Designing a minibinder against a bacterial acylphosphatase

The target was a bacterial acylphosphatase, a small enzyme that hydrolyses acyl phosphates. Its site was a β-sheet surface, which an 84-residue minibinder met mainly through its third helix, its first strand and the loop between them.

Target sequence: MKKRLTCIIHGRVHGVFYRDTTSRKARALGLAGFVENQIDGMVLAVAEGEEAVLEEFLTYLWKGSPLSKVERVDAMWGEATGEFSDFSIRYRNFLDRF

Starting binder: DLSPEEIAARVREKAKDNPEILEALSEFSDEEIAELYRYLKELVKNGILPFGGHYIFKHGDVAIPFTVDKKGDPVFHKVGRRQQ

Here is the predicted structure of the unmutated complex.
């Protein structure tokens, strides 16, 4: 049964290729969703897929990129909506227009 | 604007009938609860946490099941057994 994992990642995660590393791993795992930098220096990651695969992805979110330092991951689990067809990097400027 | 203490009190009031959830919330400071609440509201506003969905917030050994009401506020109940 497909789930949605929504994570807020805290630490030194901007300017260190965290989104690039995260998106490549999500694609390799066959997950759909996105990763996006937040104003307060956090990263938002949203992924949909099988629960076991999402647990593996959560482990990689804690690991991060070589230059990152992940201090905290807040994870919210829910049902998948099926709205995502791929995994992408999103930019906050698009969301600012809502 | 509400203070962190006021926000945390509001969140705890919503969990008042769920002692396990109140105990889980005691793992967090008022400031941490307020930060999570503000992010919850933003995620709901932006459509990232769909209205009416069933969610589990996990942090370490803490697991807090919740849904989100029409105002974007958390509603606490258990997830995965008896969905009411």
């Amino acid at each position: 049964m497909k789930k949605r994992l929504t994570c807020i990642i805290h630490g030194r995660v901007h300017g260190v290729f965290y989104r690039d590393t995260t998106s490549r791993k999500a694609r390799a795992l066959g997950l759909a969703g996105f990763v996006e930098n937040q104003i307060d220096g956090m990263v938002l990651a949203v992924a949909e897929g099988e629960e076991a695969v999402l647990e593996e992805f959560l482990t990689y979110l804690w690991k991060g990129s070589p230059l990152s330092k992940v201090e905290r991951v807040d994870a919210m689990w829910g049902e998948a909506t099926g709205e995502f067809s791929d995994f992408s990097i999103r930019y906050r400027n698009f969301l600012d227009r809502f | 604007d509400l203070s962190p203490e006021e926000i945390a009190a509001r969140v705890r009031e919503k969990a008042k009938d769920n002692p396990e959830i109140l105990e889980a919330l005691s793992e967090f400071s008022d400031e941490e609860i307020a930060e999570l609440y503000r992010y919850l509201k933003e995620l709901v506003k932006n459509g990232i946490l769909p209205f009416g969905g069933h969610y589990i917030f996990k942090h370490g050994d803490v697991a807090i099941p919740f849904t989100v009401d029409k105002k974007g506020d958390p509603v606490f109940h258990k997830v995965g057994r008896r969905q009411q």

All structures and binding effects described here were model predictions, and experiments might find otherwise. Each variant was built on the current lead and compared with it. Substitutions always refer to the binder.

Variant 1. Glu42→Asp shortened a helix residue that formed a salt bridge with the target's Arg92. The modelled interaction weakened, and no reliable pose emerged. Aspartate keeps the charge but has less reach, although without a pose the cause remained uncertain.

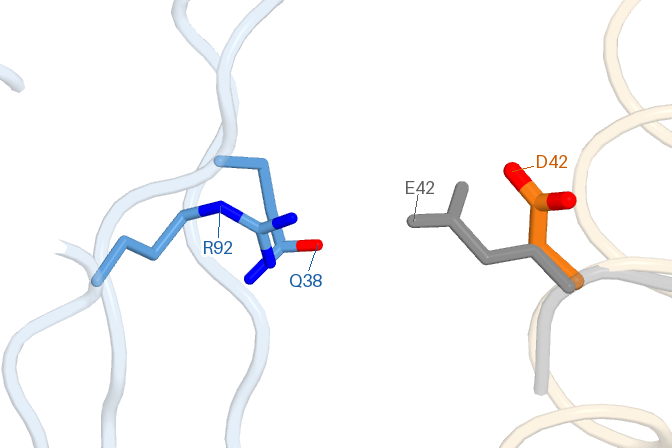
Glu42→Asp near the target's Gln38 and Arg92, with the old side chain gray, the new one orange and target residues blue. The close-ups each come from a single predicted structure, whose polar contacts are dashed; the description keeps to bonds found in a majority of the models.

Variant 2. His54→Leu, Phe57→Val and Lys58→Tyr came together. His54 grazed the target's Trp77 and Gly78, Phe57 rested on its Asp74 and Met76, and Lys58 lay against its Trp77 while pairing backbones with its Ala75. Predicted binding was weaker, with no dependable placement. Valine may have been too small to replace the ring, but its effect was not isolated.

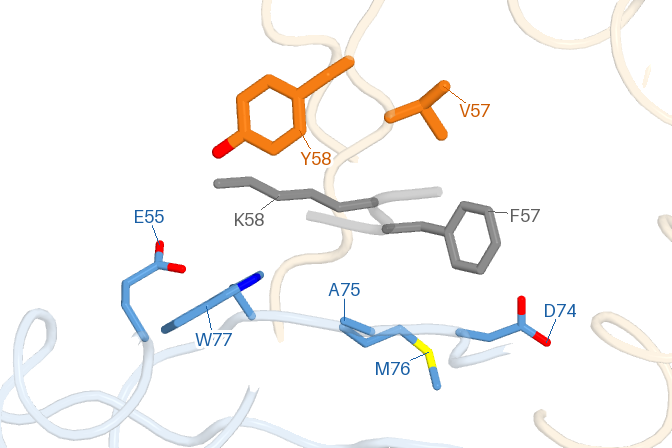
Lys58→Tyr and Phe57→Val, laid onto the earlier pose, near the target's Asp74, Ala75, Met76 and Trp77.

Variant 3. Leu36→Ile, Glu42→Arg and Leu49→Arg altered residues touching the target's Asp74, Arg92 and Thr6, respectively. The computed interaction got weaker, and the binder's position was uncertain. Two new arginines and a β-branched helix residue left several possible causes.

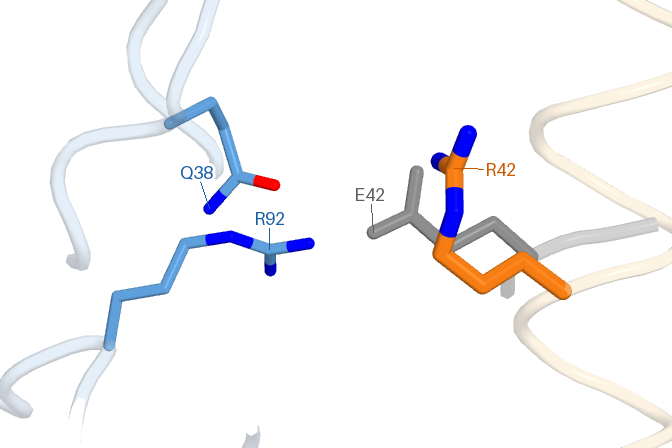
Glu42→Arg, laid onto the earlier pose, near the target's Gln38 and Arg92.

Variant 4. His59→Arg replaced a strand residue that leaned on the target's Arg72 and hydrogen-bonded to its Asp74. The modelled interaction became much stronger, making this the current lead. Arg59 formed a salt bridge with Asp74 and still packed against Arg72 despite their like charges. The binder's Glu35 also paired with Arg72, and its Leu40 and Ile48 reached the target's Met76 and Thr6, while Glu42 lost its salt bridge. The new charge pairs probably outweighed the repulsion.

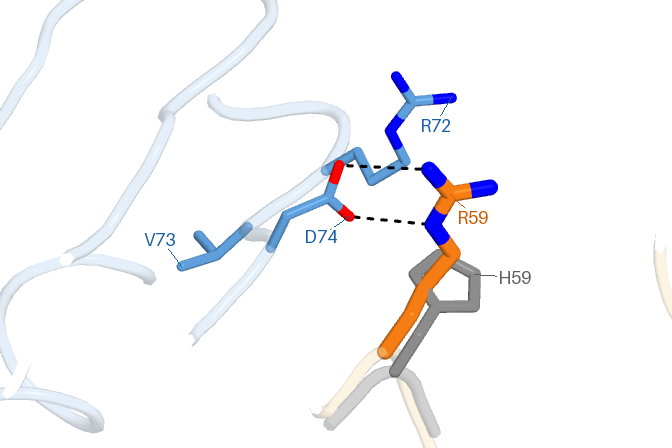
His59→Arg beside the target's Arg72, Val73 and Asp74.

Variant 5. Tyr39→Ala, Ile48→Leu and Lys58→Glu were combined. Tyr39 covered the target's Ile8 and Met42, Ile48 touched its Arg4, Thr6 and Phe34, and Lys58 met its Ala75 and Trp77. Predicted binding weakened sharply. Ala39 hardly reached Ile8, Leu48 traded Thr6 for the target's Val46, and Glu58 added a hydrogen bond to Trp77. Losing the tyrosine's broad packing surface was a plausible but unproven cause.

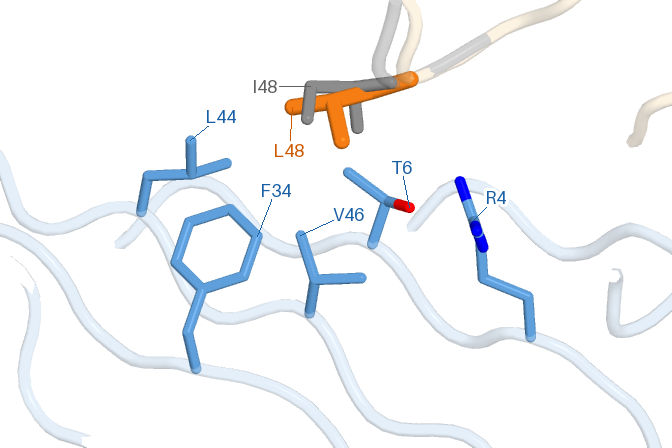
Ile48→Leu among the target's Arg4, Thr6, Phe34, Leu44 and Val46.

Variant 6. Leu43→Thr changed a helix residue that packed against the target's Leu44. The modelled interaction was far weaker and lacked a trustworthy pose. Threonine is smaller, more polar and less suited to helices, so it probably covered this hydrophobic spot poorly.

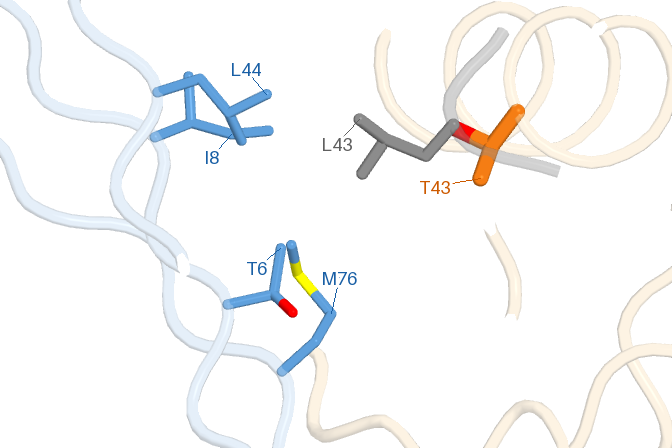
Leu43→Thr, laid onto the earlier pose, near the target's Thr6, Ile8, Leu44 and Met76.

Variant 7. Glu42→Arg, Leu43→Phe and His54→Asn came next. Glu42 by now had no stable partner, Leu43 touched the target's Leu44, and His54 brushed its Trp77 and Gly78. The computed interaction strengthened, and all three were carried into the current lead. Phe43 spanned the target's Thr6, Ile8, Leu44 and Met76, Arg42 hydrogen-bonded to its Gln38, and Asn54 stayed peripheral. The binder's Glu32 gained a salt bridge with the target's Arg72, while the recent Leu40 and Ile48 gains disappeared. Wider hydrophobic coverage may have helped, though no substitution could be credited alone.

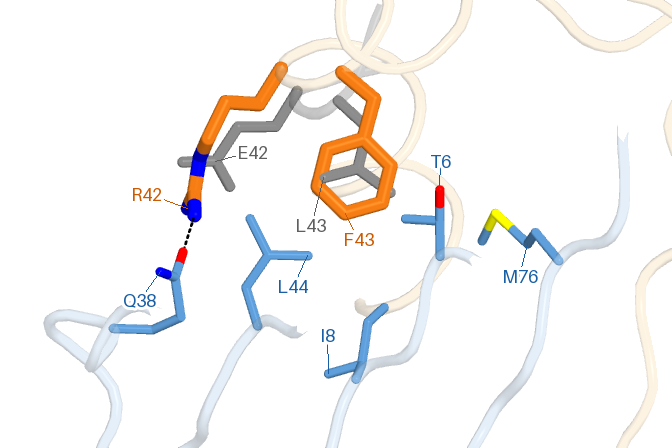
Leu43→Phe and Glu42→Arg with the target's Thr6, Ile8, Gln38, Leu44 and Met76.

Variant 8. Gly47→Glu, Tyr55→Glu and Arg59→Ser affected a glycine skimming the target's Arg4, a ring on its Gly78, and the partner of its Arg72 and Asp74. Predicted binding fell steeply, leaving no credible pose. Serine could not supply the salt bridge that accompanied the gain in variant 4, though either glutamate might also have hurt.

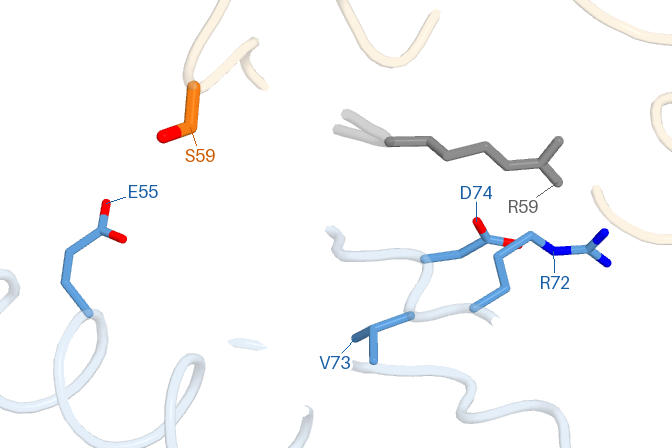
Arg59→Ser, laid onto the earlier pose, near the target's Arg72, Val73 and Asp74.

Variant 9. Lys58→Ile replaced the residue that paired backbones with the target's Ala75 and lay against its Trp77. The modelled interaction was essentially unchanged, and the current lead kept lysine. Ile58 lost the Trp77 packing but preserved the backbone hydrogen bond, suggesting that the main chain mattered more here.

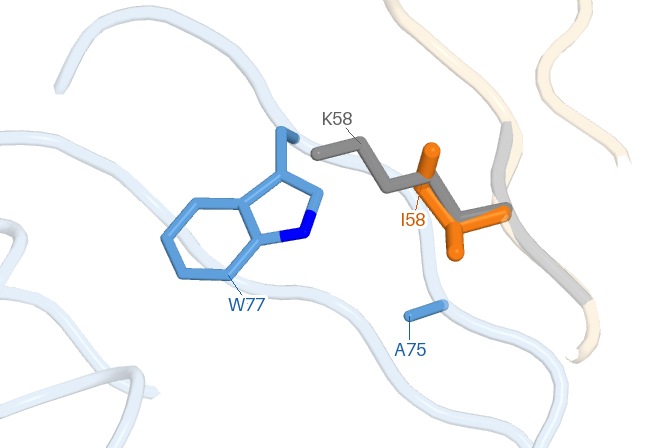
Lys58→Ile beside the target's Ala75 and Trp77.

Variant 10. Phe66→His altered a second-strand residue resting on the target's Met76. A much weaker interaction was predicted. His66 held no lasting contact, and the binder shifted, bringing its Tyr39 against the target's Asp74. The polar ring was probably a poor partner for methionine.

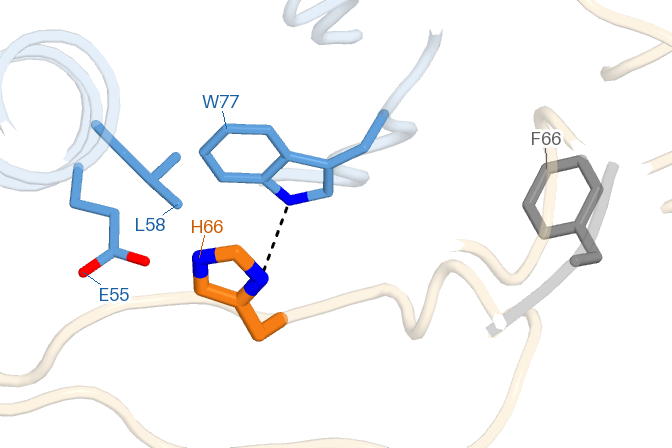
Phe66→His, with the old binder laid onto the new pose, and the target's Glu55, Leu58 and Trp77.

Variant 11. Phe57→Arg exchanged the ring lying across the target's Asp74 and Met76. The computed interaction became far weaker, with no convincing pose. Although arginine could in principle pair with Asp74, this position apparently needed nonpolar packing more.

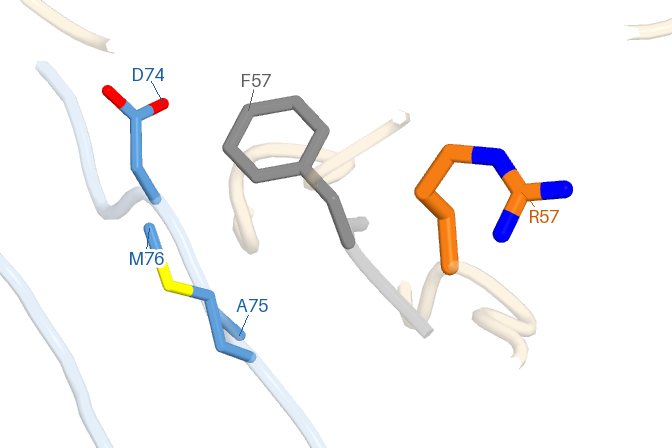
Phe57→Arg, laid onto the earlier pose, near the target's Asp74, Ala75 and Met76.

Variant 12. Ile48→Val, Tyr55→Leu and Lys58→Trp changed residues contacting the target's Arg4 and Phe34, its Gly78, and its Ala75 and Trp77, respectively. Modelled binding weakened greatly, and no pose was dependable. Two side chains shrank while one grew, so lost packing and crowding were both possible.

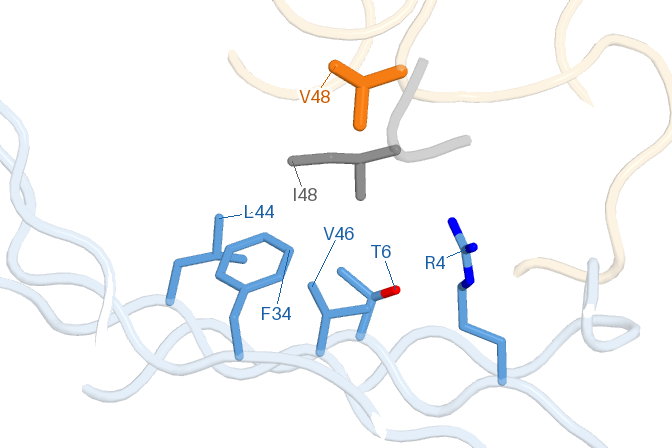
Ile48→Val, laid onto the earlier pose, near the target's Arg4, Thr6, Phe34, Leu44 and Val46.

Variant 13. Glu35→Tyr replaced a helix residue that touched the target's Met42 and paired with its Arg72, close to its like-charged Asp74. The predicted interaction was much weaker. Tyr35 packed against the target's Ile8, His10 and Met42 and hydrogen-bonded to His10, but gave up the salt bridge. Balancing the charge of Arg72 seemed more valuable than the added packing.

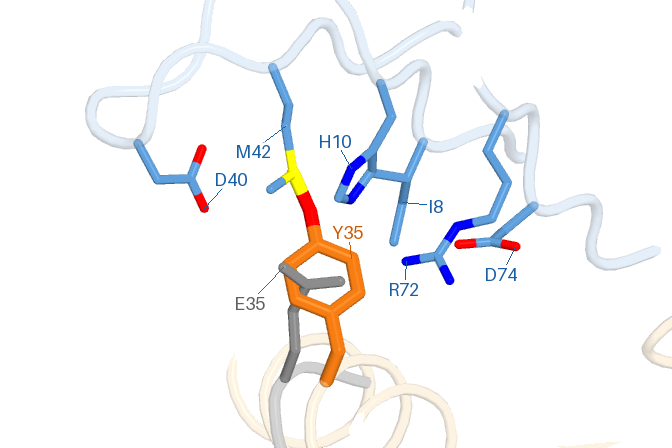
Glu35→Tyr among the target's Ile8, His10, Asp40, Met42, Arg72 and Asp74.

Variant 14. Leu36→Ala, Asn54→Pro and Ile56→Tyr were made together. Leu36 packed against the target's Asp74, Asn54 grazed its Trp77 and Gly78, and Ile56 paired backbones with Trp77. Computed binding dropped substantially. Tyr56 kept that pairing and Pro54 stayed marginal, but Ala36 lost contact. The binder's Phe57 also left the target's Met76, which Leu49 now touched. Disturbed packing along this target strand may have been responsible.

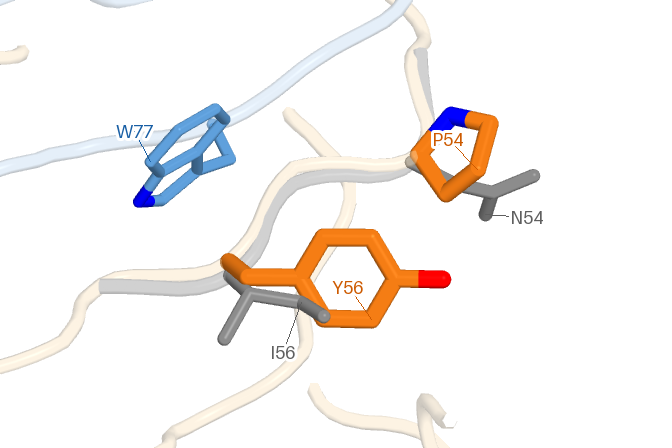
Ile56→Tyr and Asn54→Pro near the target's Trp77.

Variant 15. Glu35→Asp, Tyr39→Phe and Phe57→Ala trimmed three side chains. Glu35 met the target's Met42 and Arg72, Tyr39 covered its Ile8 and Met42 and hydrogen-bonded to its Asp40, and Phe57 lay on its Asp74 and Met76. The modelled interaction weakened greatly. Asp35 kept the salt bridge but left Met42, Phe39 kept its packing without the hydrogen bond, and Ala57 scarcely touched the target. The binder's Phe43 also lost Thr6 and Met76. Uncovering Met76 was a likely contributor among these changes.

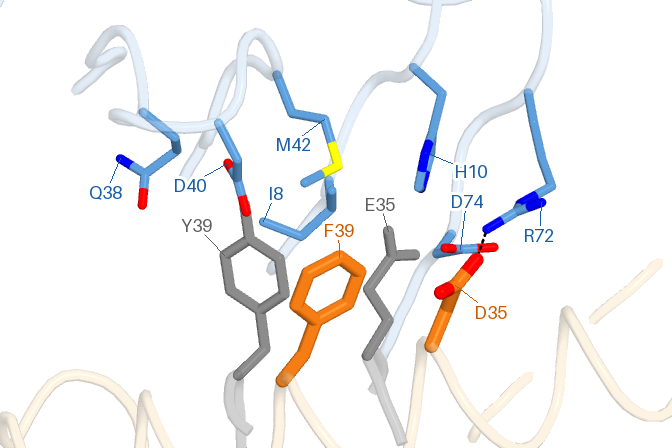
Tyr39→Phe and Glu35→Asp near the target's Ile8, His10, Asp40, Met42 and Arg72.

Variant 16. Leu49→Lys, Phe57→Tyr and Lys58→Leu altered a light contact with the target's Thr6 and Met76, the ring on its Asp74 and Met76, and the partner of its Ala75 and Trp77. Far weaker binding was predicted, without a reliable pose. A new charge and a hydroxyl near Met76 may have suited it poorly, but the effects could not be separated.

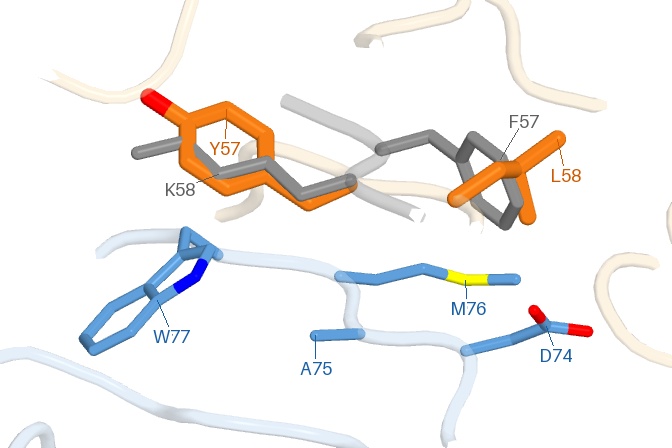
Lys58→Leu and Phe57→Tyr, laid onto the earlier pose, near the target's Asp74, Ala75, Met76 and Trp77.

Variant 17. Phe43→His changed the ring spanning the target's Thr6, Ile8, Leu44 and Met76. The computed interaction was far weaker. His43 retained only Ile8 and Leu44, and the binder's Glu32 and Tyr55 lost their contacts with the target's Arg72 and Gly78. As with threonine, a smaller, more polar side chain seemed ill suited to this patch.

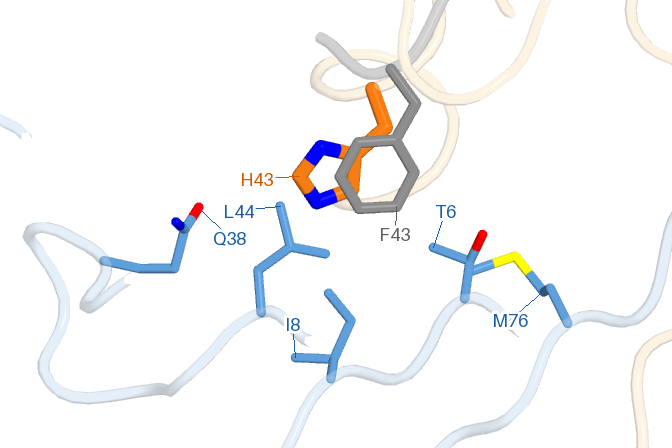
Phe43→His with the target's Thr6, Ile8, Gln38, Leu44 and Met76.

The best design overall was variant 7, carrying Glu42→Arg, Leu43→Phe, His54→Asn and His59→Arg. Its modelled interaction was much stronger than the starting binder's, and its interface was predicted with confidence.

Final binder: DLSPEEIAARVREKAKDNPEILEALSEFSDEEIAELYRYLKRFVKNGILPFGGNYIFKRGDVAIPFTVDKKGDPVFHKVGRRQQ

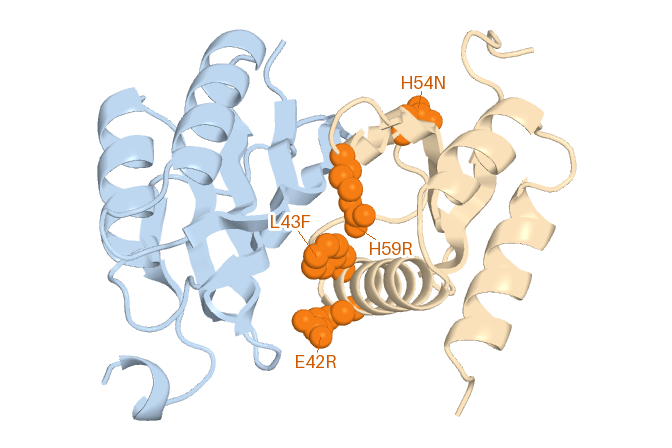
The final complex, with the target pale blue, the binder pale orange and side chains that differ from the start as orange spheres.

The predictions favored large nonpolar side chains over the target's Thr6, Ile8, Leu44 and Met76, supplied by phenylalanines at binder positions 43, 57 and 66. Beside them, they favored the binder's Arg59 against the target's Asp74 and its Glu35 against the target's Arg72. The binder's Ile56 and Lys58 paired backbones with the target strand, and position 58 tolerated isoleucine. The binder's Leu36, Tyr39, Ile48 and Tyr55 also looked worth keeping, although they were only changed in combinations. The changes to avoid, on these predictions, were polar or charged replacements for the three phenylalanines and giving up the salt bridge at position 35 for extra packing.